# How a Nanobody Meets a Sel1 Repeat Protein, Residue by Residue

The target is a Sel1 repeat family protein from the fungus *Polychytrium aggregatum*, possibly just one domain of it. Sel1 repeats are short helical units that often serve as scaffolds for protein contacts.

Target sequence: MAQFHLAECYRNGLGVDQDHAKAVELYRSLADRGIPQAQVALGRCYESGEGVEQDYNTTIEWYSKAADQGSED

The binder is a nanobody, a single antibody domain with three variable loops (CDR1 to CDR3).

Starting binder sequence: DVQLQASGGGSVQAGGSLRLSCVASQNIDRLAAMGWYRQVPGSQRERVALIARRPAKYAGSVEGRFTISRDNAKNSIYLQMNNLKPEDSAVYYCRAFSGTGYWGQGTQVTVSS

Backbone model:
Amino acid sequence: MAQFHLAECYRNGLGVDQDHAKAVELYRSLADRGIPQAQVALGRCYESGEGVEQDYNTTIEWYSKAADQGSED
Amino acid sequence: DVQLQASGGGSVQAGGSLRLSCVASQNIDRLAAMGWYRQVPGSQRERVALIARRPAKYAGSVEGRFTISRDNAKNSIYLQMNNLKPEDSAVYYCRAFSGTGYWGQGTQVTVSS
């Protein structure tokens, strides 16, 4: 999705100045809509404290939501 | 892709303990989470425990009895299972997750009365 790719650009400073807060904003919008890749990315932001205050409980809850949406066999 | 090798299953009497191990083919620090799942014949796999780099989460039925842990140097996670009950009998599967889930082969745990 274009929005997810844009968030990755902000997180990594690719083609734009790096902006962790903007990346988190975009990831949260997608994660709230159930996009697993965004839920993992948002959990990672909380794990490392990038763009948000570090919070390991929030980390594992987002990872858990992504994992619960099914898996590849 | 991540390959996972689980081991440590076996037969024990109720009240006993077992320790499961799972070795990953890549640096587990790069994964979002790893975990243990279990399955009895005719049922869906259920999540038993999940661990990220720091935090862990448990199914209610095993909390206080099971402990998940990780060793980044050995690319491994473990499940210490204490005070085992016959209801814990199942095939246990290791899983790694980074957006896509990867499964290891199962290891049988059998708890007899």
């Amino acid at each position: 999705m274009a929005q997810f790719h844009l968030a990755e650009c902000y997180r990594n400073g690719l083609g734009v100045d790096q902006d962790h807060a903007k990346a988190v904003e975009l990831y949260r919008s997608l994660a709230d809509r159930g996009i697993p890749q965004a839920q993992v990315a948002l959990g990672r932001c909380y794990e490392s404290g990038e763009g948000v205050e570090q919070d390991y409980n929030t980390t594992i809850e987002w990872y858990s939501k992504a994992a619960d949406q099914g898996s590849e066999d | 892709d991540v390959q996972l090798q689980a081991s440590g299953g076996g037969s024990v009497q109720a009240g006993g303990s077992l320790r499961l191990s799972c070795v990953a083919s890549q640096n587990i620090d790069r994964l979002a989470a790893m975990g243990w799942y279990r399955q009895v014949p005719g049922s869906q796999r259920e999540r038993v425990a999940l661990i990220a780099r720091r935090p862990a989460k448990y199914a209610g039925s095993v909390e206080g009895r099971f402990t998940i842990s990780r060793d980044n140097a050995k690319n491994s996670i473990y499940l210490q299972m204490n005070n085992l009950k016959p209801e814990d009998s199942a095939v246990y599967y290791c899983r790694a997750f980074s957006g896509t889930g990867y499964w290891g082969q199962g290891t049988q745990v059998t708890v007899s009365s």

Residues are numbered sequentially along each chain, not by an antibody scheme. The structures are modelled, and each verdict on binding comes from a computed interface score; nothing here was measured.

The starting design sits across target helices, from Q37 to D68, and the loop that follows, Q69 to D73. In CDR1, binder A32 and A33 rest on target Y63. In CDR2, L50 and A52 cover I60, Y63 and S64, R54 and P55 lie on Y56, and R53 and K57 form salt bridges with E47 and E61. In CDR3, R95 hydrogen-bonds to the backbone of A67, while F97 sits against V40, A66 and A67. Framework R47 pairs with D68.

Each round tests mutations on the parent, the best design so far.

## CDR2 over Y56 and I60

The first round makes I51S + R54W. Binder I51 only grazes target I60, while R54 lies against Y56. The pair is predicted to be severely harmful, and the parent stays. The model finds no reliable arrangement, so there are no new contacts to read. Trading a charged arginine for a large aromatic ring may contribute.

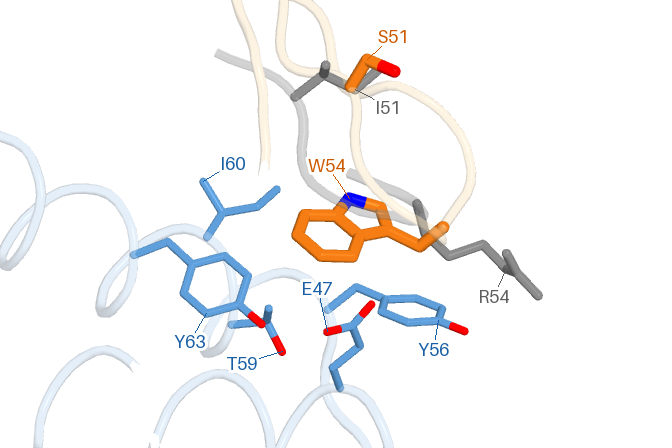
Binder mutations R54W + I51S near target E47, Y56 and I60, with the old side chains in gray, the new ones in orange and the target's residues in blue. Throughout, dashed lines are the polar contacts of just the one model drawn; the text goes by what most predictions agree on, which may be fewer bonds.

Next comes P55G + T100A. P55 packs against target Y56 and I60; T100, in CDR3, has no steady target contact. Together the mutations are predicted to be helpful, and this design becomes the parent. G55 now only brushes I60, and A100 still touches nothing steadily. Elsewhere, binder Y37 gains a hydrogen bond to D68, R54 gains one to Y56, and W103 settles on S71. These polar gains may outweigh the lost proline packing, but the two mutations can't be separated.

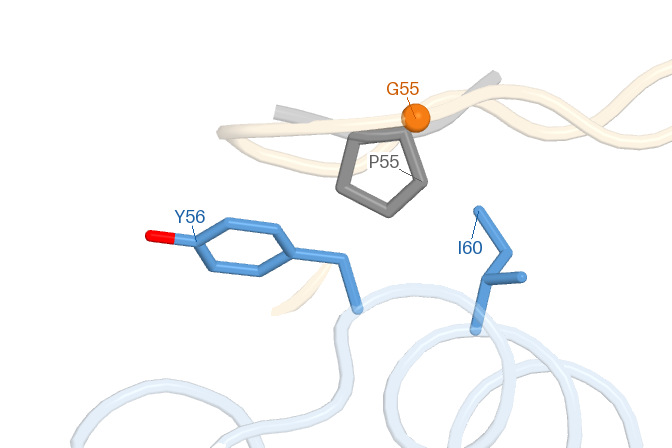
Binder mutation P55G beside target Y56 and I60.

## CDR2 and the tip of CDR3

R54L + G99F starts from that new parent. R54 both packs against and hydrogen-bonds to target Y56; G99 lightly meets P36 and V40. This pair is predicted to be damaging, so the parent holds. L54 keeps the packing but not the hydrogen bond, and F99 gains contact with Q37 and V40. Y37 also loses its bond to D68. Putting a greasy side chain where a charged one sat is a possible reason, though G99F may share the blame.

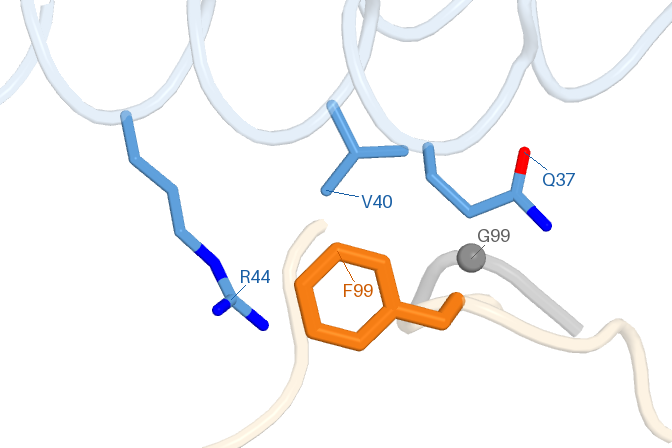
Binder mutation G99F near target Q37, V40 and R44.

A52L + G99F keeps the phenylalanine and moves the other change to A52, a small CDR2 residue resting on target Y63. The prediction is strongly damaging, and the parent is unchanged. No dependable pose emerges for either new residue. Added bulk at both sites may be hard to fit.

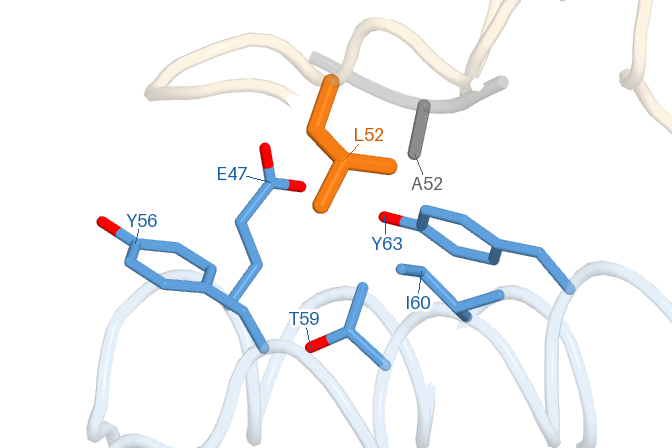
Binder mutation A52L among target Y56, I60 and Y63.

## K57 and the stretch from R95 to G99

In K57R + R95I, K57 packs on target I60 and E61 and forms a salt bridge with E61, while R95 hydrogen-bonds to the backbone of A67. The result is predicted to be harmful; the parent remains. R57 preserves the salt bridge and the packing on I60, but I95 merely grazes A67. Y37 gains packing on A67 and D68, evidently not enough to compensate. Isoleucine can't make arginine's side-chain hydrogen bond, which may explain the drop.

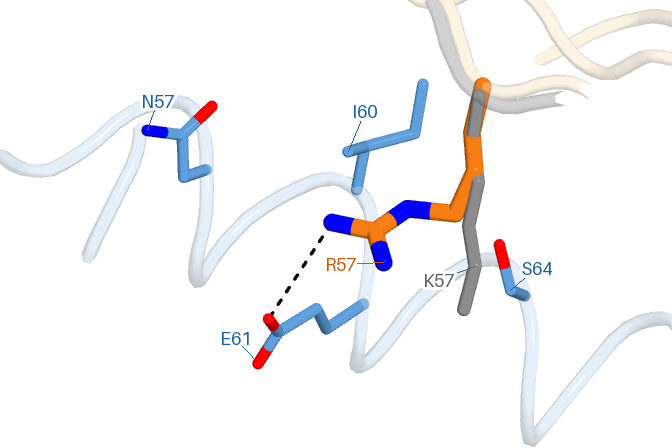
Binder mutation K57R near target I60, E61 and S64.

R95F + S98R tests R95 again, alongside S98, which only skims target V40. This is predicted to be highly damaging, and the parent carries on. The whole pose shifts: F95 packs on I60, R98 finds no steady partner, A33 leaves Y63, and R54 loses its hydrogen bond to Y56. Like isoleucine, phenylalanine has no polar group in its side chain to replace arginine's.

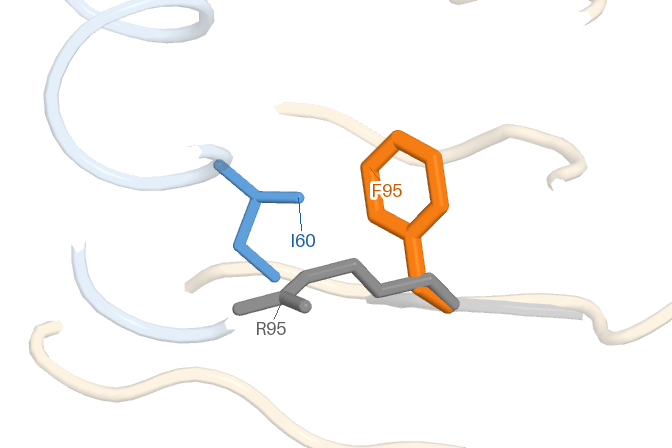
Binder mutation R95F near target I60, with the old binder laid onto the new pose.

S98T + G99P alters two neighbors whose contacts are slight, S98 with target V40 and G99 with P36 and V40. The pair is predicted to be very harmful, so the parent stands. T98 forms a backbone-to-backbone hydrogen bond with D73, and P99 grazes E72 and D73. K57 gains a hydrogen bond to S64, but A33 loses Y63, Y37 loses D68, and W103 loses S71. Proline's rigidity may disturb this part of the loop.

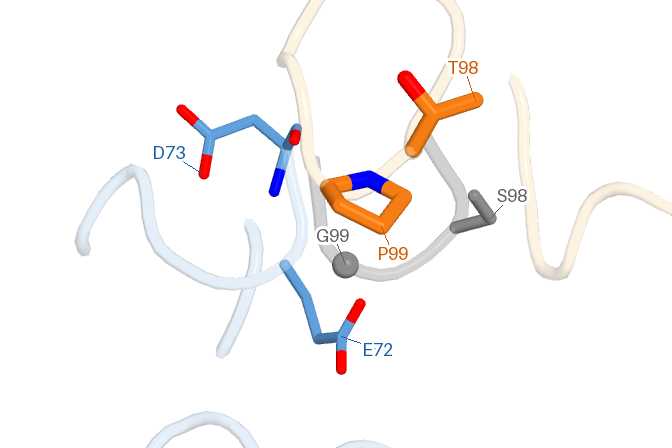
Binder mutations G99P + S98T near target E72 and D73, with the old binder laid onto the new pose.

I51L + S98G makes two modest changes in size at residues that barely reach the target: I51 near I60, S98 near V40. Even so, it is predicted to be seriously damaging, and the parent is kept. Neither new residue has a steady contact, and the hydrogen bonds from Y37 to D68 and from R95 to the backbone of A67 both vanish. Those losses fit the verdict, but the contacts don't show which mutation causes them.

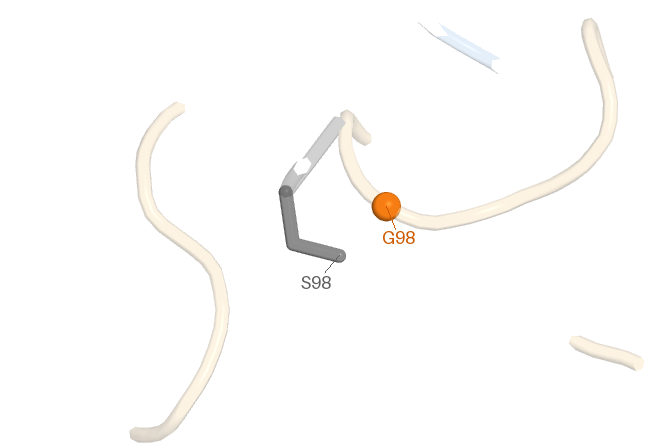
Binder mutation S98G, with no target residue close enough to be drawn.

## Y63 and the A66–A67 surface

A32T + L50S changes two greasy residues. A32 rests on target Y63, and L50 packs on Y63 and S64. The prediction is severely harmful; the parent persists. The model offers no convincing placement for T32 or S50. Both mutations bring a polar hydroxyl to a largely nonpolar contact, a plausible source of trouble.

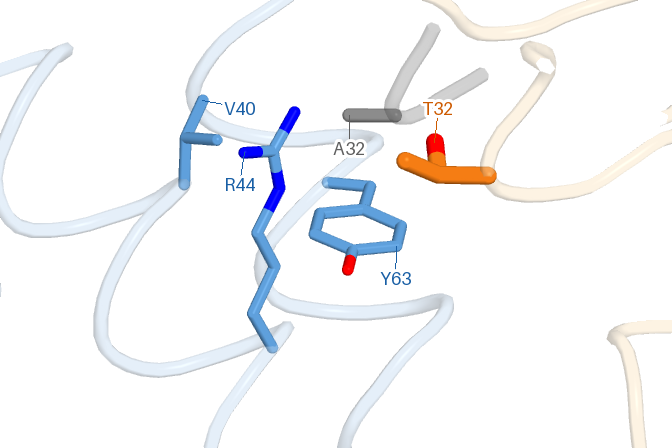
Binder mutation A32T near target V40, R44 and Y63.

R95D + F97S reaches the heart of CDR3, where R95 hydrogen-bonds to the backbone of target A67 and F97 packs on V40, A66 and A67. Together these are predicted to be profoundly damaging, leaving the parent in place. Again no trustworthy pose appears. Serine offers far less greasy surface than phenylalanine, and aspartate reverses arginine's charge; either could matter.

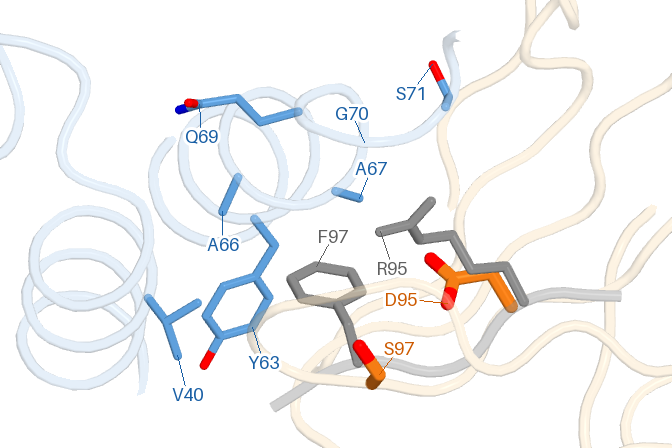
Binder mutations F97S + R95D near target V40, A66 and A67, with the variant laid onto the earlier design's pose.

## The charged edge of CDR2

R53K + G99S pairs a conservative swap with a small one. R53 packs on and forms a salt bridge with target E47, though it also lies near the like-charged R44; G99 touches P36 and V40 lightly. The pair is predicted to be tolerated, with no real change, and the parent is retained. K53 still packs on E47 near R44, but the salt bridge is no longer seen. S99 just grazes Q37. Keeping the positive charge beside E47 may be why little changes.

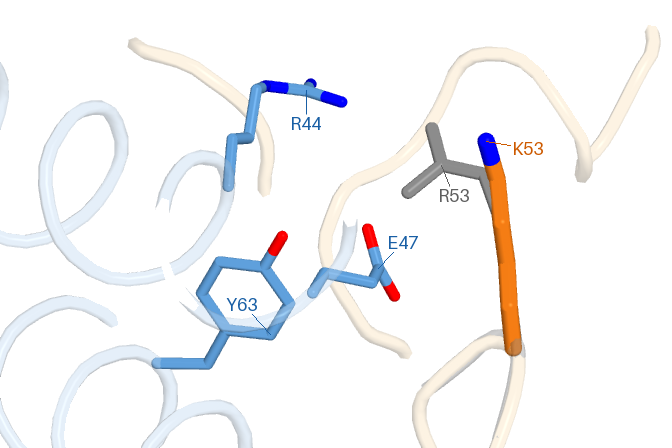
Binder mutation R53K near target R44, E47 and Y63.

A52L + G99L returns to A52, which lies on target Y63, and to G99, with its light touch on P36 and V40. It is predicted to be extremely harmful; the parent doesn't move. The model can't place either leucine with confidence. As with the earlier A52L pair, extra bulk is a reasonable suspect, but neither site is tested alone.

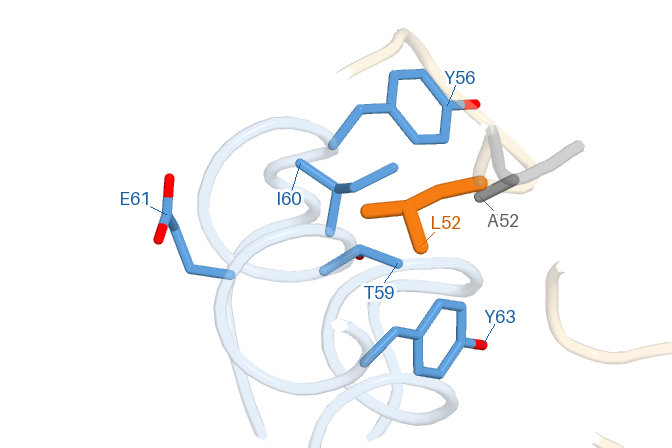
Binder mutation A52L near target Y56, I60 and Y63, with the variant laid onto the earlier design's pose.

R54L + A56T joins a familiar change to a new one. R54 packs on and hydrogen-bonds to target Y56, and A56 brushes I60. The outcome is predicted to be heavily damaging, so the parent survives. L54 keeps only the packing, T56 touches I60 much as alanine did, and Y37 loses its hydrogen bond to D68. Losing the charge at position 54 may again play a part.

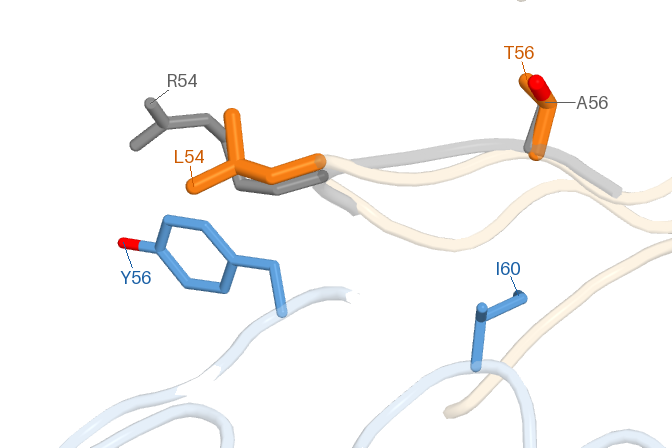
Binder mutations R54L + A56T near target Y56 and I60.

## Position 97 and its greasy surroundings

A56T + F97L keeps the threonine but reshapes CDR3. A56 grazes target I60; F97 packs on V40, A66 and A67. This pair is predicted to be hugely advantageous and becomes the parent. L97 keeps all three partners and adds Y63, while T56 still only brushes I60. Y37 gains packing on A67 and hydrogen bonds to the backbones of A67 and D68. Leucine's greasy side chain suits this nonpolar surface, although the share owed to A56T is unknown.

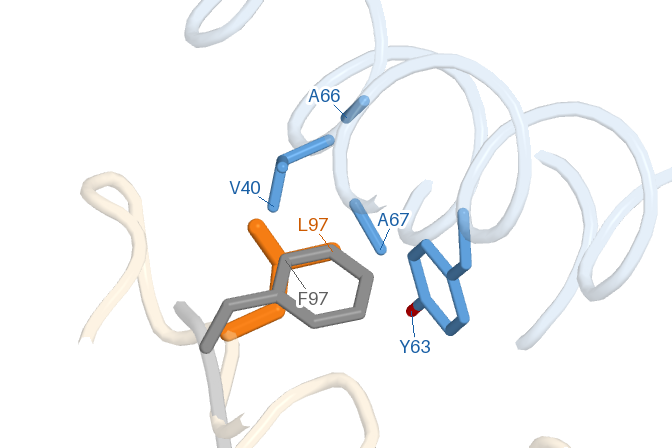
Binder mutation F97L near target V40, Y63, A66 and A67.

A32G + L97I trims A32, which packs on target Y63, and swaps L97 for its isomer. L97 packs on V40, Y63, A66 and A67. The change is predicted to be gravely harmful, and the parent stays. G32 barely touches R44 and Y63, and I97 packs on A67 alone. R47 and L50 gain contacts, but Y37 loses its packing on A67 and its hydrogen bonds to D68. Isoleucine is just as greasy, so its different shape may matter, as may glycine's missing side chain.

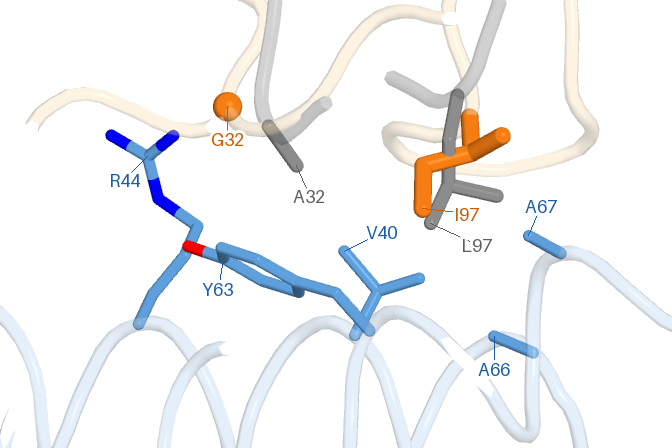
Binder mutations L97I + A32G near target V40, Y63, A66 and A67.

## CDR1 and the outer contacts

A32L + R54L enlarges A32, which sits on target Y63, and removes the charge from R54, which packs on and hydrogen-bonds to Y56. It is predicted to be acutely damaging; the parent is untouched. L32 packs on both R44 and Y63, and L54 retains its packing. Yet R30's backbone hydrogen bond to R44 disappears, as do Q44's contact with E72 and R45's with S71. Leucine's extra size in CDR1 may help cause these losses.

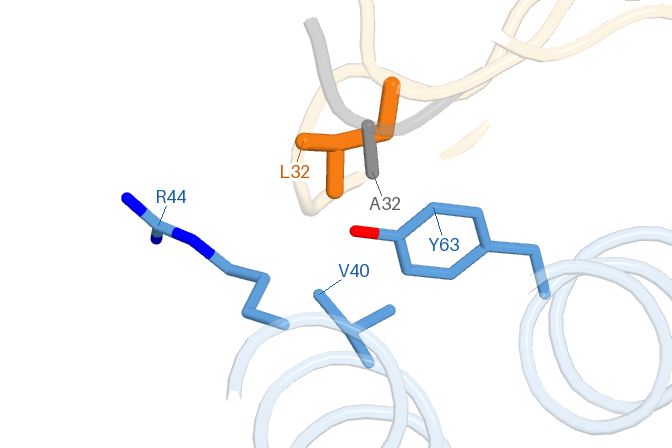
Binder mutation A32L near target V40, R44 and Y63.

R54E + S98R reverses the charge at R54, which meets target Y56, and enlarges S98, whose backbone hydrogen-bonds to R44. The pair is predicted to be harmless, essentially level with the parent, which is kept. E54 still packs on Y56 without the hydrogen bond, R98 only grazes V40 and R44, and Q44 loses E72. The contacts don't explain why these losses cost so little, though glutamate, like arginine, is charged.

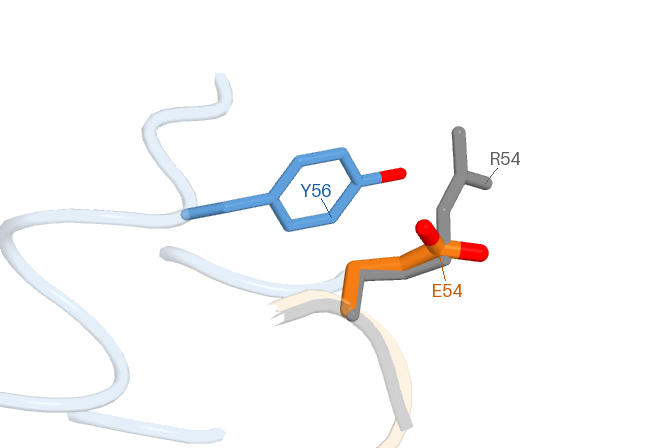
Binder mutation R54E beside target Y56.

## The final design

The overall best is the parent from A56T + F97L, which also carries P55G + T100A. It is predicted to bind far better than the starting design.

Final binder sequence: DVQLQASGGGSVQAGGSLRLSCVASQNIDRLAAMGWYRQVPGSQRERVALIARRGTKYAGSVEGRFTISRDNAKNSIYLQMNNLKPEDSAVYYCRALSGAGYWGQGTQVTVSS

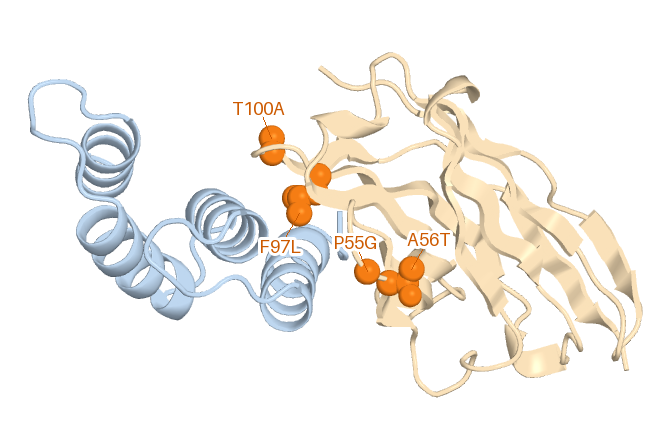
The whole final complex, with the target in pale blue, the binder in pale orange and the side chains that differ from the start as orange spheres.

## What this target wants from a binder

The predictions favor a compact greasy center with charged residues around it. At position 97, leucine is the favored choice against V40, Y63, A66 and A67; serine and isoleucine both appear in harmful pairs. Small alanines suit positions 32 and 52 beside Y63, and leucine suits position 50, though no change there was tested alone.

Around that center, the predictions favor arginine at 95, where every replacement sits in a harmful pair, and a positive charge at 53 facing E47. K57 pairs well with E61, and arginine can keep that salt bridge. Near Y56, position 54 appears to prefer a charged side chain: glutamate is tolerated, while leucine and tryptophan appear only in harmful pairs. Framework Y37 is worth protecting, since its bonds to A67 and D68 accompany the strongest prediction.

What to avoid is bulk or proline at G99, although serine is tolerated there, and casual changes at I51, despite its faint contact. Position 98 remains unclear, because its verdict varies with its partner. All of these lessons rest on paired mutations and on predictions, so they are best treated as starting points for single-mutation tests.